Fitting a Minibinder to Glucose-1-Phosphate Cytidylyltransferase

A surface that mixes aromatic rings, aliphatic side chains, charges and exposed backbone asks a binder to bury carbon while leaving polar groups with partners. This site on glucose-1-phosphate cytidylyltransferase from Arachnia poses that problem for a 63-residue minibinder. All structures and outcomes here are computed predictions, plausible but untested by experiment.

Target sequence: MKVVLFCGGYGMRMLGWSGEGLPKPLQLVGDLPLVVHVMSHYAAYGHTDFVLCLGHAADQIQDAVSLVVANHPRARHWNVEYLDTGMDTPIGERLWLARHLVAGEEMFFANYSDVLSDVSLDDMVERMKASPDAAAMMLAVRPNASFHVLDVREDETVAGFHCLTELPIRENGGYLILRQPFFDLLGDGRNLDVAFEALLASRQLIAYRHDGFWLPADTFKERALLDAMYDSGNVPWGRRDMVTVP

Starting binder: MTSKEYAERLAKKYFEPLGINADEMLEYVKENPDDPDLPEEVLEFVYQIDGQIRLIEMIERLR

Structure prediction before any mutation:
């Protein structure tokens, strides 16, 4: 199946200087860019046809990923398409602009370039095959934050006081599987959330519940944790043969 | 201002008072991500510079 990766968002901006920050897809975990760790997960399950939707720092990302892929011992058979989708483009519009590159696919993957997981892509594909009327599937993960939340009554008394992780709720963990009808739901605004909302009443949005490893690289603490895990040999999201480029 | 000039400013303002020189900034930030004397923008900048250096080193190894 083809894999569409969203690599076009702004990276972390450094206030107070004129230099450019490193684009988030190129943040290293060990010896490899974050986006290459994501690609390697799909490749481990036999999915080696990638579409990278670029925007911010498009040339830098393309040059770095191309160099790594060309020199990676397990990546020489990867097919990587680079699509410049613009700098200020919403994710749903990036997906829309990529539609011609996935037009022959009954199902395809779509994901962010900055989230790592140990999810079984084979199990996700089997679940999606078992639901032929589903237009989309998303990974459903436990909340990443531990804030307490309040259930407040109309009289301003508190009815509930819960740690977020204790509630029967799940976050959208990415790792999407999409079918072609999903494109028709993006609307004029090319909004990914509008498309998901349109599928709720018809039960055409399904979830794959995942309780294993899942961590975004949004904060420096998360990136530091991923790098420390890699350095200690604890790499649940990948394979150890990805540690160095020969 | 340049990344080098900004780095020198941050080193003087936030790391010198801790007895930490420029060569030790990255290690200190990795070991002390919750240090109340270090604003989040300082921590993020140090990580960004380290990331750029590591990317350049990776590219040089692959050439």
């Amino acid at each position: 199946m083809k894999v569409v990766l969203f690599c076009g968002g702004y990276g972390m901006r450094m206030l107070g200087w004129s230099g450019e920050g490193l684009p988030k897809p190129l943040q290293l975990v060990g010896d490899l860019p974050l986006v290459v760790h994501v690609m390697s997960h799909y490749a481990a399950y036999g999915h080696t046809d990638f579409v990278l939707c670029l925007g911010h720092a498009a040339d830098q990302i393309q040059d770095a990923v191309s160099l790594v892929v060309a020199n990676h011992p397990r990546a020489r058979h990867w097919n990587v398409e680079y699509l410049d989708t613009g700098m200020d483009t919403p994710i749903g519009e990036r997906l829309w602009l990529a539609r011609h590159l996935v037009a022959g696919e009954e199902m395809f993957f779509a994901n962010y370039s900055d989230v790592l997981s140990d999810v079984s892509l084979d199990d996700m594909v089997e679940r999606m095959k078992a639901s032929p009327d589903a237009a989309a599937m998303m990974l459903a993960v436990r909340p990443n934050a531990s804030f307490h939340v309040l259930d407040v009554r109309e009289d301003e008394t508190v009815a509930g006081f819960h740690c977020l992780t204790e509630l029967p709720i799940r976050e959208n963990g990415g790792y999407l599987i999409l079918r072609q009808p999903f494109f028709d739901l993006l609307g004029d605004g090319r909004n990914l959330d509008v498309a998901f909302e349109a599928l709720l009443a018809s039960r055409q949005l399904i979830a794959y519940r995942h309780d294993g490893f899942w961590l975004p690289a949004d904060t420096f603490k998360e990136r530091a944790l991923l790098d420390a895990m890699y350095d200690s040999g604890n790499v649940p999201w990948g394979r150890r043969d990805m540690v160095t480029v020969p | 201002m340049t990344s080098k000039e900004y780095a020198e400013r941050l080193a003087k303002k936030y790391f010198e008072p801790l007895g930490i020189n420029a060569d030790e900034m990255l290690e200190y930030v990795k070991e002390n991500p919750d240090d109340p004397d270090l604003p989040e923008e300082v921590l993020e900048f140090v990580y960004q510079i380290d990331g750029q250096i590591r990317l350049i080193e990776m590219i040089e190894r692959l050439r």

The binder's third helix makes most of the contacts, running from target Phe220 to target Leu67 and Val68, while its first helix lies against target Trp17. Each variant is compared with the parent, the best design so far. Residues belong to the binder unless marked as the target's.

The first replacement, P33A, changes a binder loop proline that rests on target Phe220. The variant outperforms the starting design in silico and becomes the parent. Ala33 makes no lasting target contact, while Met58 gains target Leu28 and Leu62 loses target Val245. Removing the proline ring may let the loop settle more comfortably.

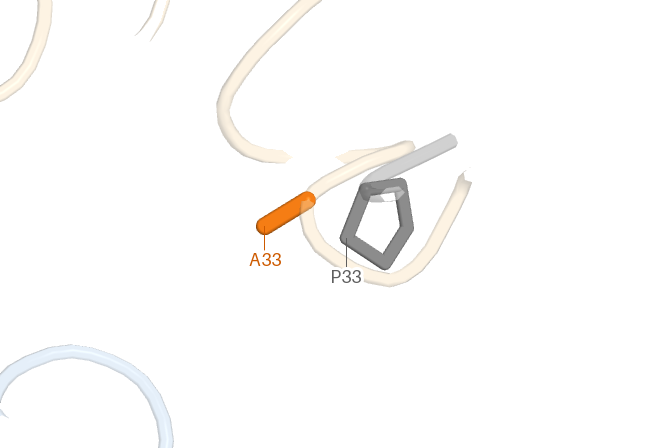
P33A, with the old side chain in gray overlaid on the new pose and the new one in orange; target residues, blue in close-ups, are too distant to appear. Only one of the repeated predictions is pictured each time, with dashes for its possible hydrogen bonds; a bond that most other predictions lack is treated as absent in the text.

L43D puts a carboxylate in the third helix, where leucine only grazes target Phe220 and Lys221. In silico, this variant underperforms the parent by a wide margin and is dropped. It cannot be placed reliably on the target, so there are no contacts to explain the loss.

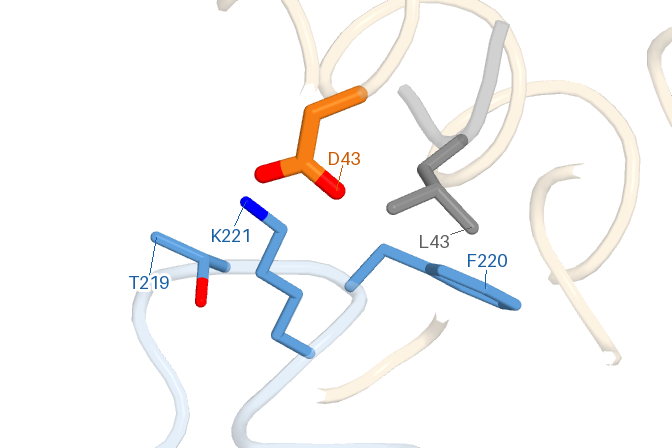
L43D beside target Thr219, Phe220 and Lys221.

Q48F+M58H alters two interface residues. Gln48 touches target Trp17 and hydrogen-bonds to the backbone of target Leu22, and Met58 lies against target Leu28, Pro33 and Val68. The pair greatly underperforms in silico and is discarded, with no dependable bound arrangement. Phenylalanine cannot make the amide's hydrogen bond, and histidine brings polarity to a greasy patch, so either could be responsible.

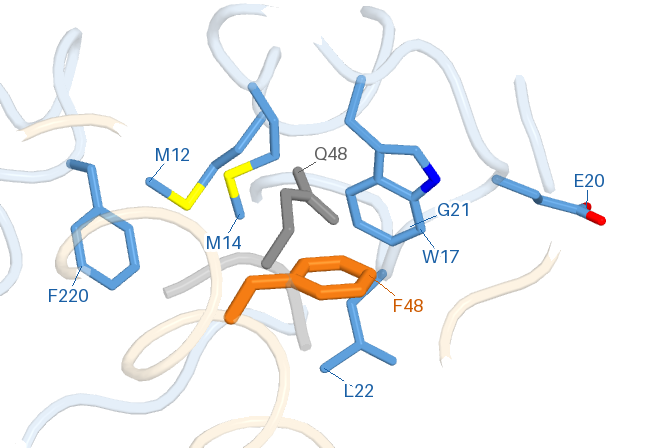
Q48F among target residues including Trp17, Gly21 and Leu22.

In S3P+Y47M+I56D, the outgoing Ser3 touches target Trp17, Tyr47 touches target Phe220, and Ile56 has no regular target partner. This combination outperforms the parent in silico, and all three replacements are kept. Pro3 still meets target Trp17, and Met47 reaches both target Thr219 and Phe220. Leu55 gains target Leu28, while Gln52 loses its hold on target Glu20 and Leu22. Flexible methionine may fit better than a rigid ring, but its contribution is not isolated.

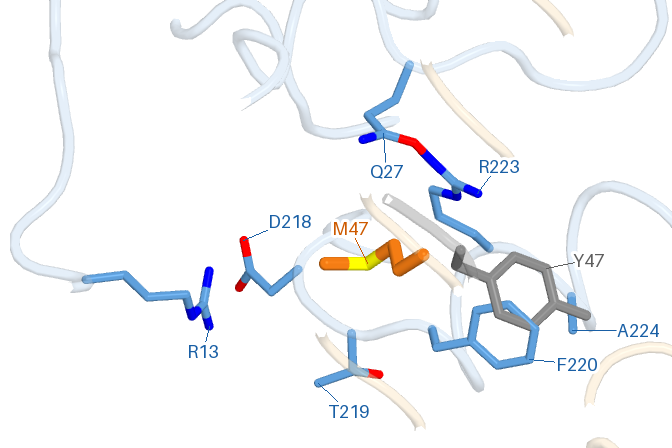
Y47M with nearby target residues including Gln27, Thr219 and Phe220.

A33P restores the loop proline, in a parent whose Ala33 now touches target Phe220. The reversal underperforms heavily in silico, so alanine stays. Proline touches the same ring, and Gln48 gains target Met12, so lost contact is not an evident cause. Both comparisons at this position suggest that proline's constrained backbone suits the loop poorly.

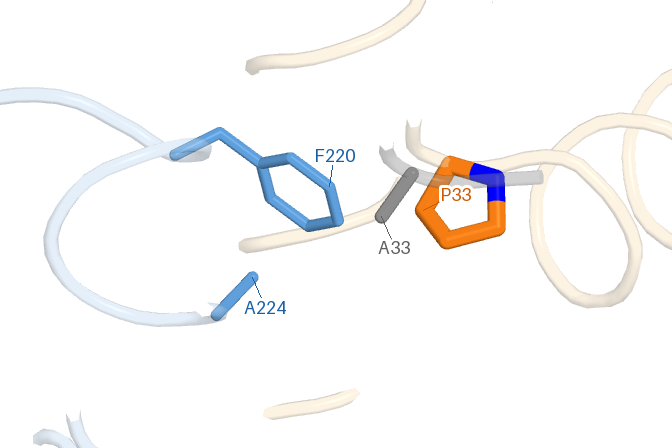
A33P near target Phe220 and Ala224.

G51R+L62F enlarges two residues of the third helix. Gly51 sits just within reach of target Leu22, Gln27 and Arg223, while Leu62 nestles among target Leu67, Val68, Asn71 and Val245. The variant underperforms severely in silico and is set aside. No reliable complex emerges. Arginine may crowd the interface near another positive charge, or phenylalanine may be too bulky for the leucine's place.

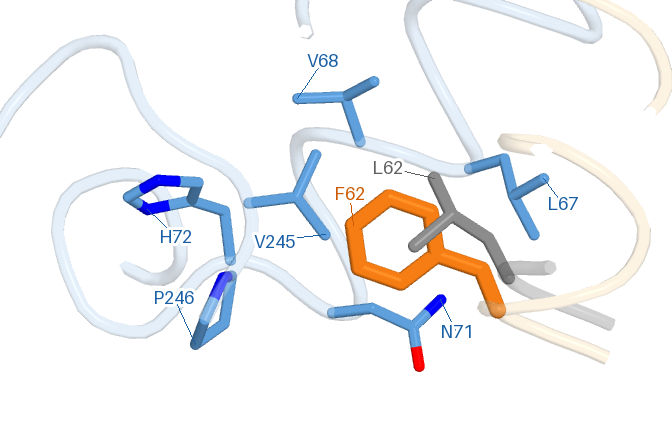
L62F with target residues including Leu67, Val68, Asn71 and Val245.

Next comes T2I+M47V. Thr2 brushes target Trp17 and Ser18, and Met47 covers target Thr219 and Phe220. In silico the result underperforms by a large margin, and the parent stands. Ile2 only skims target Trp17, and Val47 keeps target Phe220 but loses Thr219. Val46 also leaves that ring, although Tyr6 gains contact with target Leu15. Valine's short reach and lower helix propensity are plausible causes, though T2I may contribute.

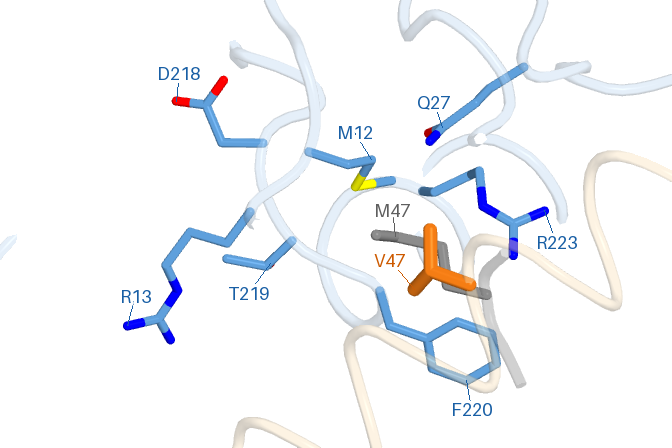
M47V with target residues including Asp218, Thr219 and Phe220.

L43D is now tried on the current parent, whose Leu43 rests against target Phe220. This time it outperforms in silico and is carried forward. Asp43 touches target Thr219 and Phe220 and hydrogen-bonds to the backbone of target Phe220 and Lys221. Glu40 and Glu44 also pick up contacts along target Met12 to Met14. The carboxylate probably caps the start of a target helix, where backbone NH groups lack partners. Only S3P+Y47M+I56D separates this parent from the one in which L43D fared badly, so the value of a replacement can depend on the surrounding sequence.

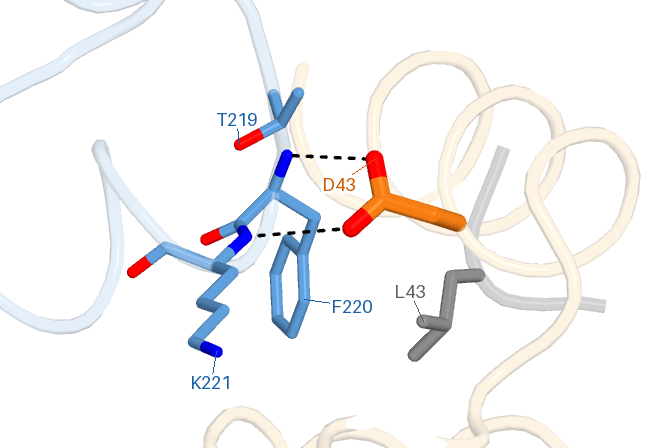
L43D with target Thr219, Phe220 and Lys221.

D43R+Q48F replaces that aspartate together with Gln48, which here touches target Met12, Trp17, Gly21 and Leu22 and bonds to the backbone of the last. The variant strongly underperforms in silico and is not kept. Arg43 finds no stable partner, Phe48 retains much of the packing without the hydrogen bond, and Val29 and Lys30 leave target Phe220. Losing backbone bonds at both positions is a likely cost.

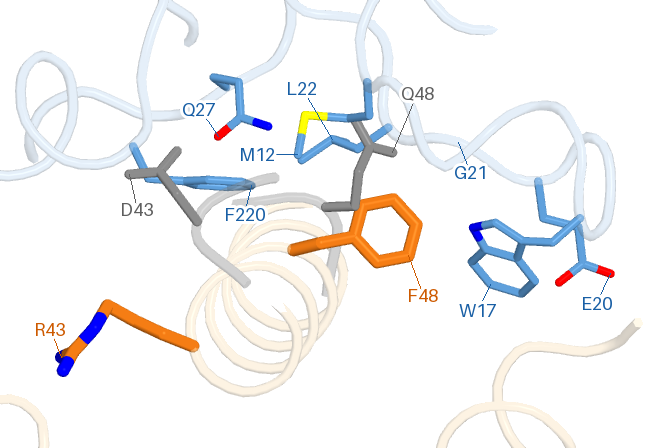
D43R+Q48F with target residues including Trp17, Leu22 and Phe220.

I20M+L26F changes a loop residue and a second-helix residue, neither in sustained contact with the target. The pair outperforms the parent in silico and is adopted. The new side chains also stay off the target, and Glu40 and Glu44 lose their contacts with target Met14. The interface does not explain the gain, which might come from packing within the binder.

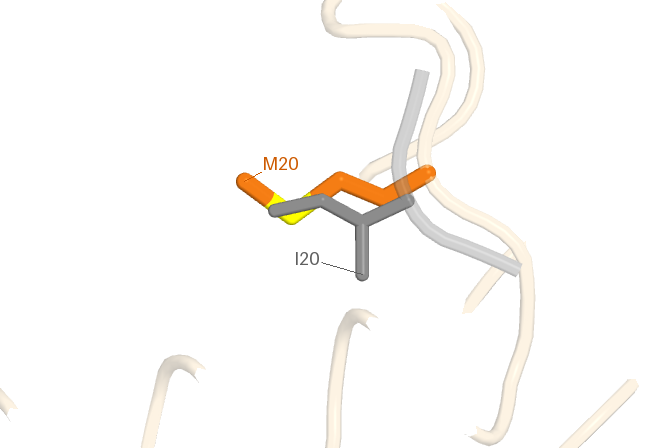
I20M, with no target residue near enough to draw.

In Q52M+R54Y, the outgoing Gln52 lightly touches target Leu22 and Gln60. Arg54 lies on target Leu28, bonds to the backbone of target Gly30 and forms a salt bridge with target Asp227, though it is close to the like charge of target Arg223. This variant underperforms sharply in silico and is rejected. Met52 packs against target Gly21 and Leu22, but Tyr54 keeps only target Leu28. The lost polar interactions probably outweigh the added packing and any relief of repulsion.

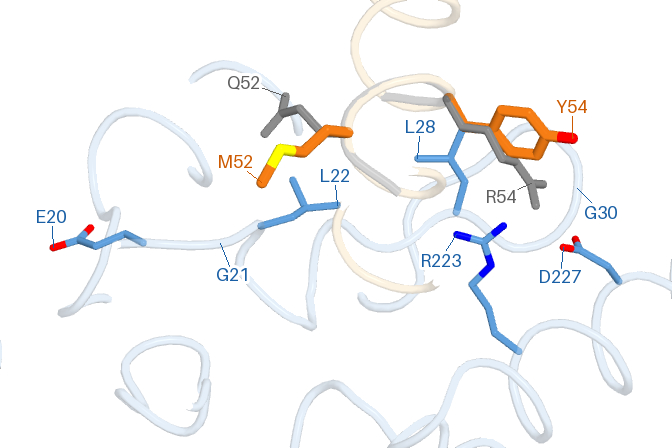
Q52M+R54Y with target residues including Leu22, Leu28, Gly30 and Asp227.

D43L returns leucine to the position where aspartate bonds to the backbone of target Phe220 and Lys221. It underperforms greatly in silico, and Asp43 remains. Leucine touches both target residues but makes neither hydrogen bond. Val29, Lys30 and Ala33 lose target Phe220, while Glu44 and Gln48 gain it. This single replacement supports the inference that, in this parent, capping is worth more than nonpolar contact.

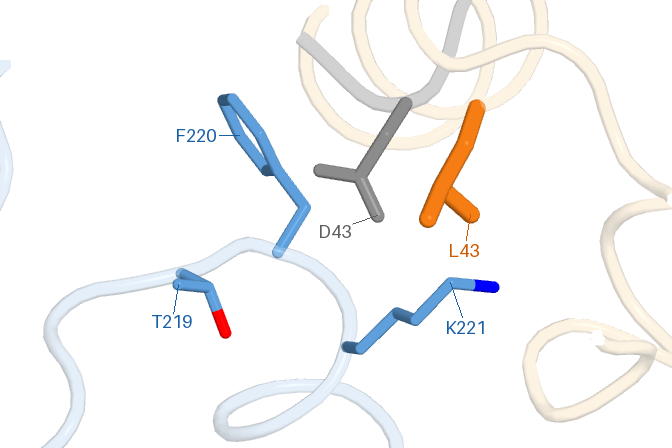
D43L beside target Thr219, Phe220 and Lys221.

R9K exchanges a first-helix arginine that has no persistent target contact. The variant performs on a par with the parent in silico, and Arg9 is retained. Lysine also stays clear of the target, and conserving a charge outside the interface presumably disturbs little.

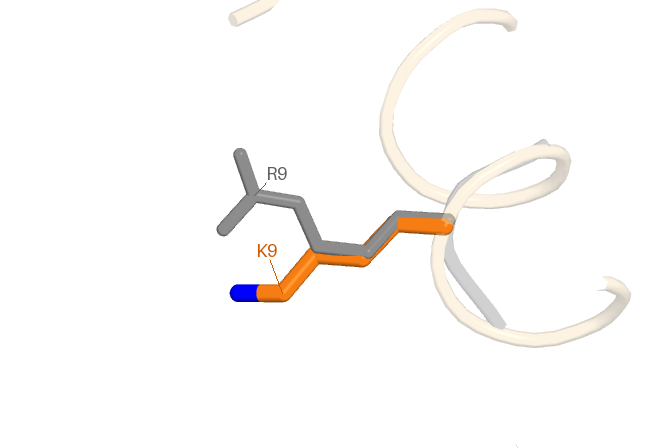
R9K, with no target residue within drawing distance.

D43R+M47Y+Q48F changes the backbone-bonding Asp43 and Gln48 along with Met47, which now fits against target Gln27, Asp218, Thr219 and Phe220. In silico it underperforms by a wide margin, leaving the parent unchanged. Arg43 merely touches target Phe220, Tyr47 meets target Phe220 and Arg223, and Phe48 only grazes target Gln27 and Arg223. Met1 also loses its bonds to target Ser18. Despite some new contacts elsewhere, the larger side chains appear to disrupt the hydrogen-bonded fit, though none can be singled out.

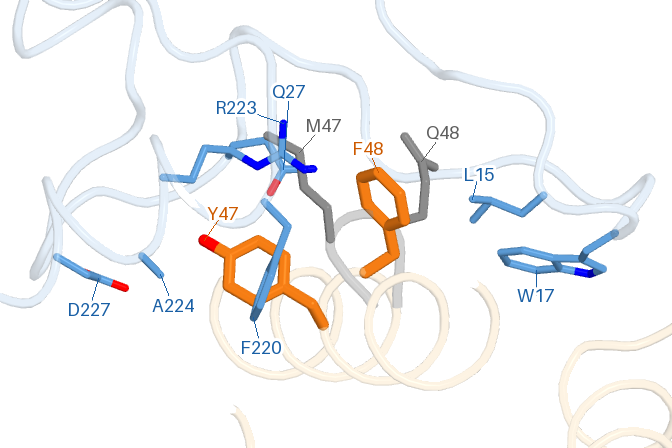
M47Y+Q48F with target residues including Trp17, Gln27, Phe220 and Arg223.

D43R+R54K+M58H replaces the aspartate at target Phe220 and Lys221, the arginine paired with target Asp227, and the methionine on target Leu28, Pro33 and Val68. The combination underperforms drastically in silico and is discarded. With no trustworthy placement on the target, the cause is uncertain. D43R and M58H each appear in other poor variants, but neither is tested alone.

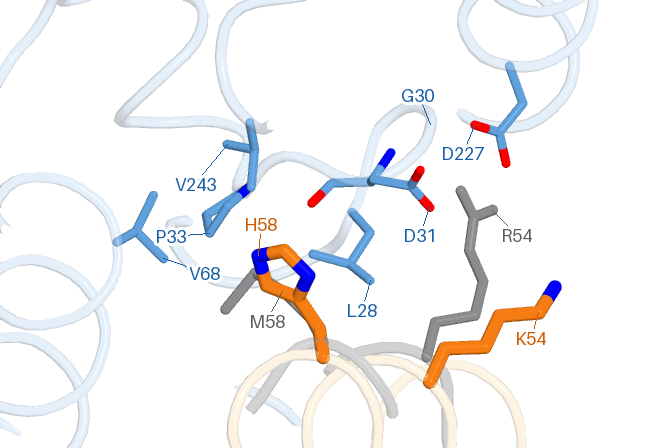
R54K+M58H with target residues including Leu28, Pro33, Val68 and Asp227.

The best design overall carries S3P+I20M+L26F+P33A+L43D+Y47M+I56D. It far outperforms the starting binder in silico, and its interface is predicted with confidence.

Final binder: MTPKEYAERLAKKYFEPLGMNADEMFEYVKENADDPDLPEEVDEFVMQIDGQIRLDEMIERLR

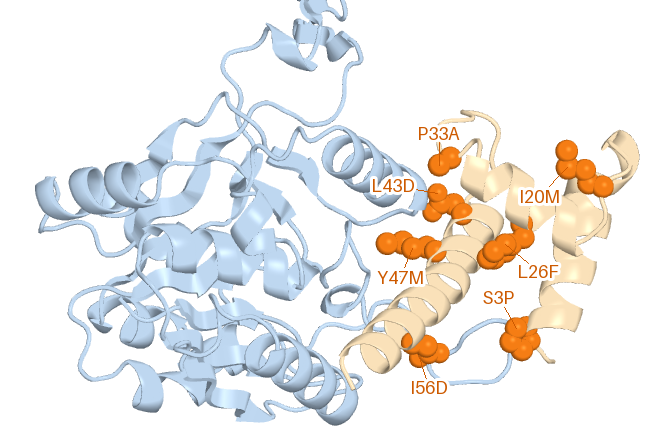
The final complex, with the target pale blue, the binder pale orange and side chains that differ from the start as orange spheres.

The predictions favor a third helix that combines nonpolar packing with well-placed polar groups. These are an aspartate at 43 for the backbone of target Phe220 and Lys221, a glutamine at 48 for the backbone of target Leu22, and an arginine at 54 for target Gly30 and Asp227. Only the aspartate is tested alone, and its benefit appears only after S3P+Y47M+I56D. For packing, the favored design has flexible methionine at 47 and uses Leu55, Met58, Ile59 and Leu62 to cover the patch around target Leu28, Leu67 and Val68. Pro3, Tyr6 and Phe45 gather around target Trp17, while Val29, Lys30, Ala33 and Val46 help enclose target Phe220.

The predictions disfavor proline at binder position 33 and, once the cap forms, leucine at 43. With less certainty, because these replacements come in combinations, they also argue against arginine at 43 or 51, valine or tyrosine at 47, aromatic rings at 48, 54 or 62, and histidine at 58.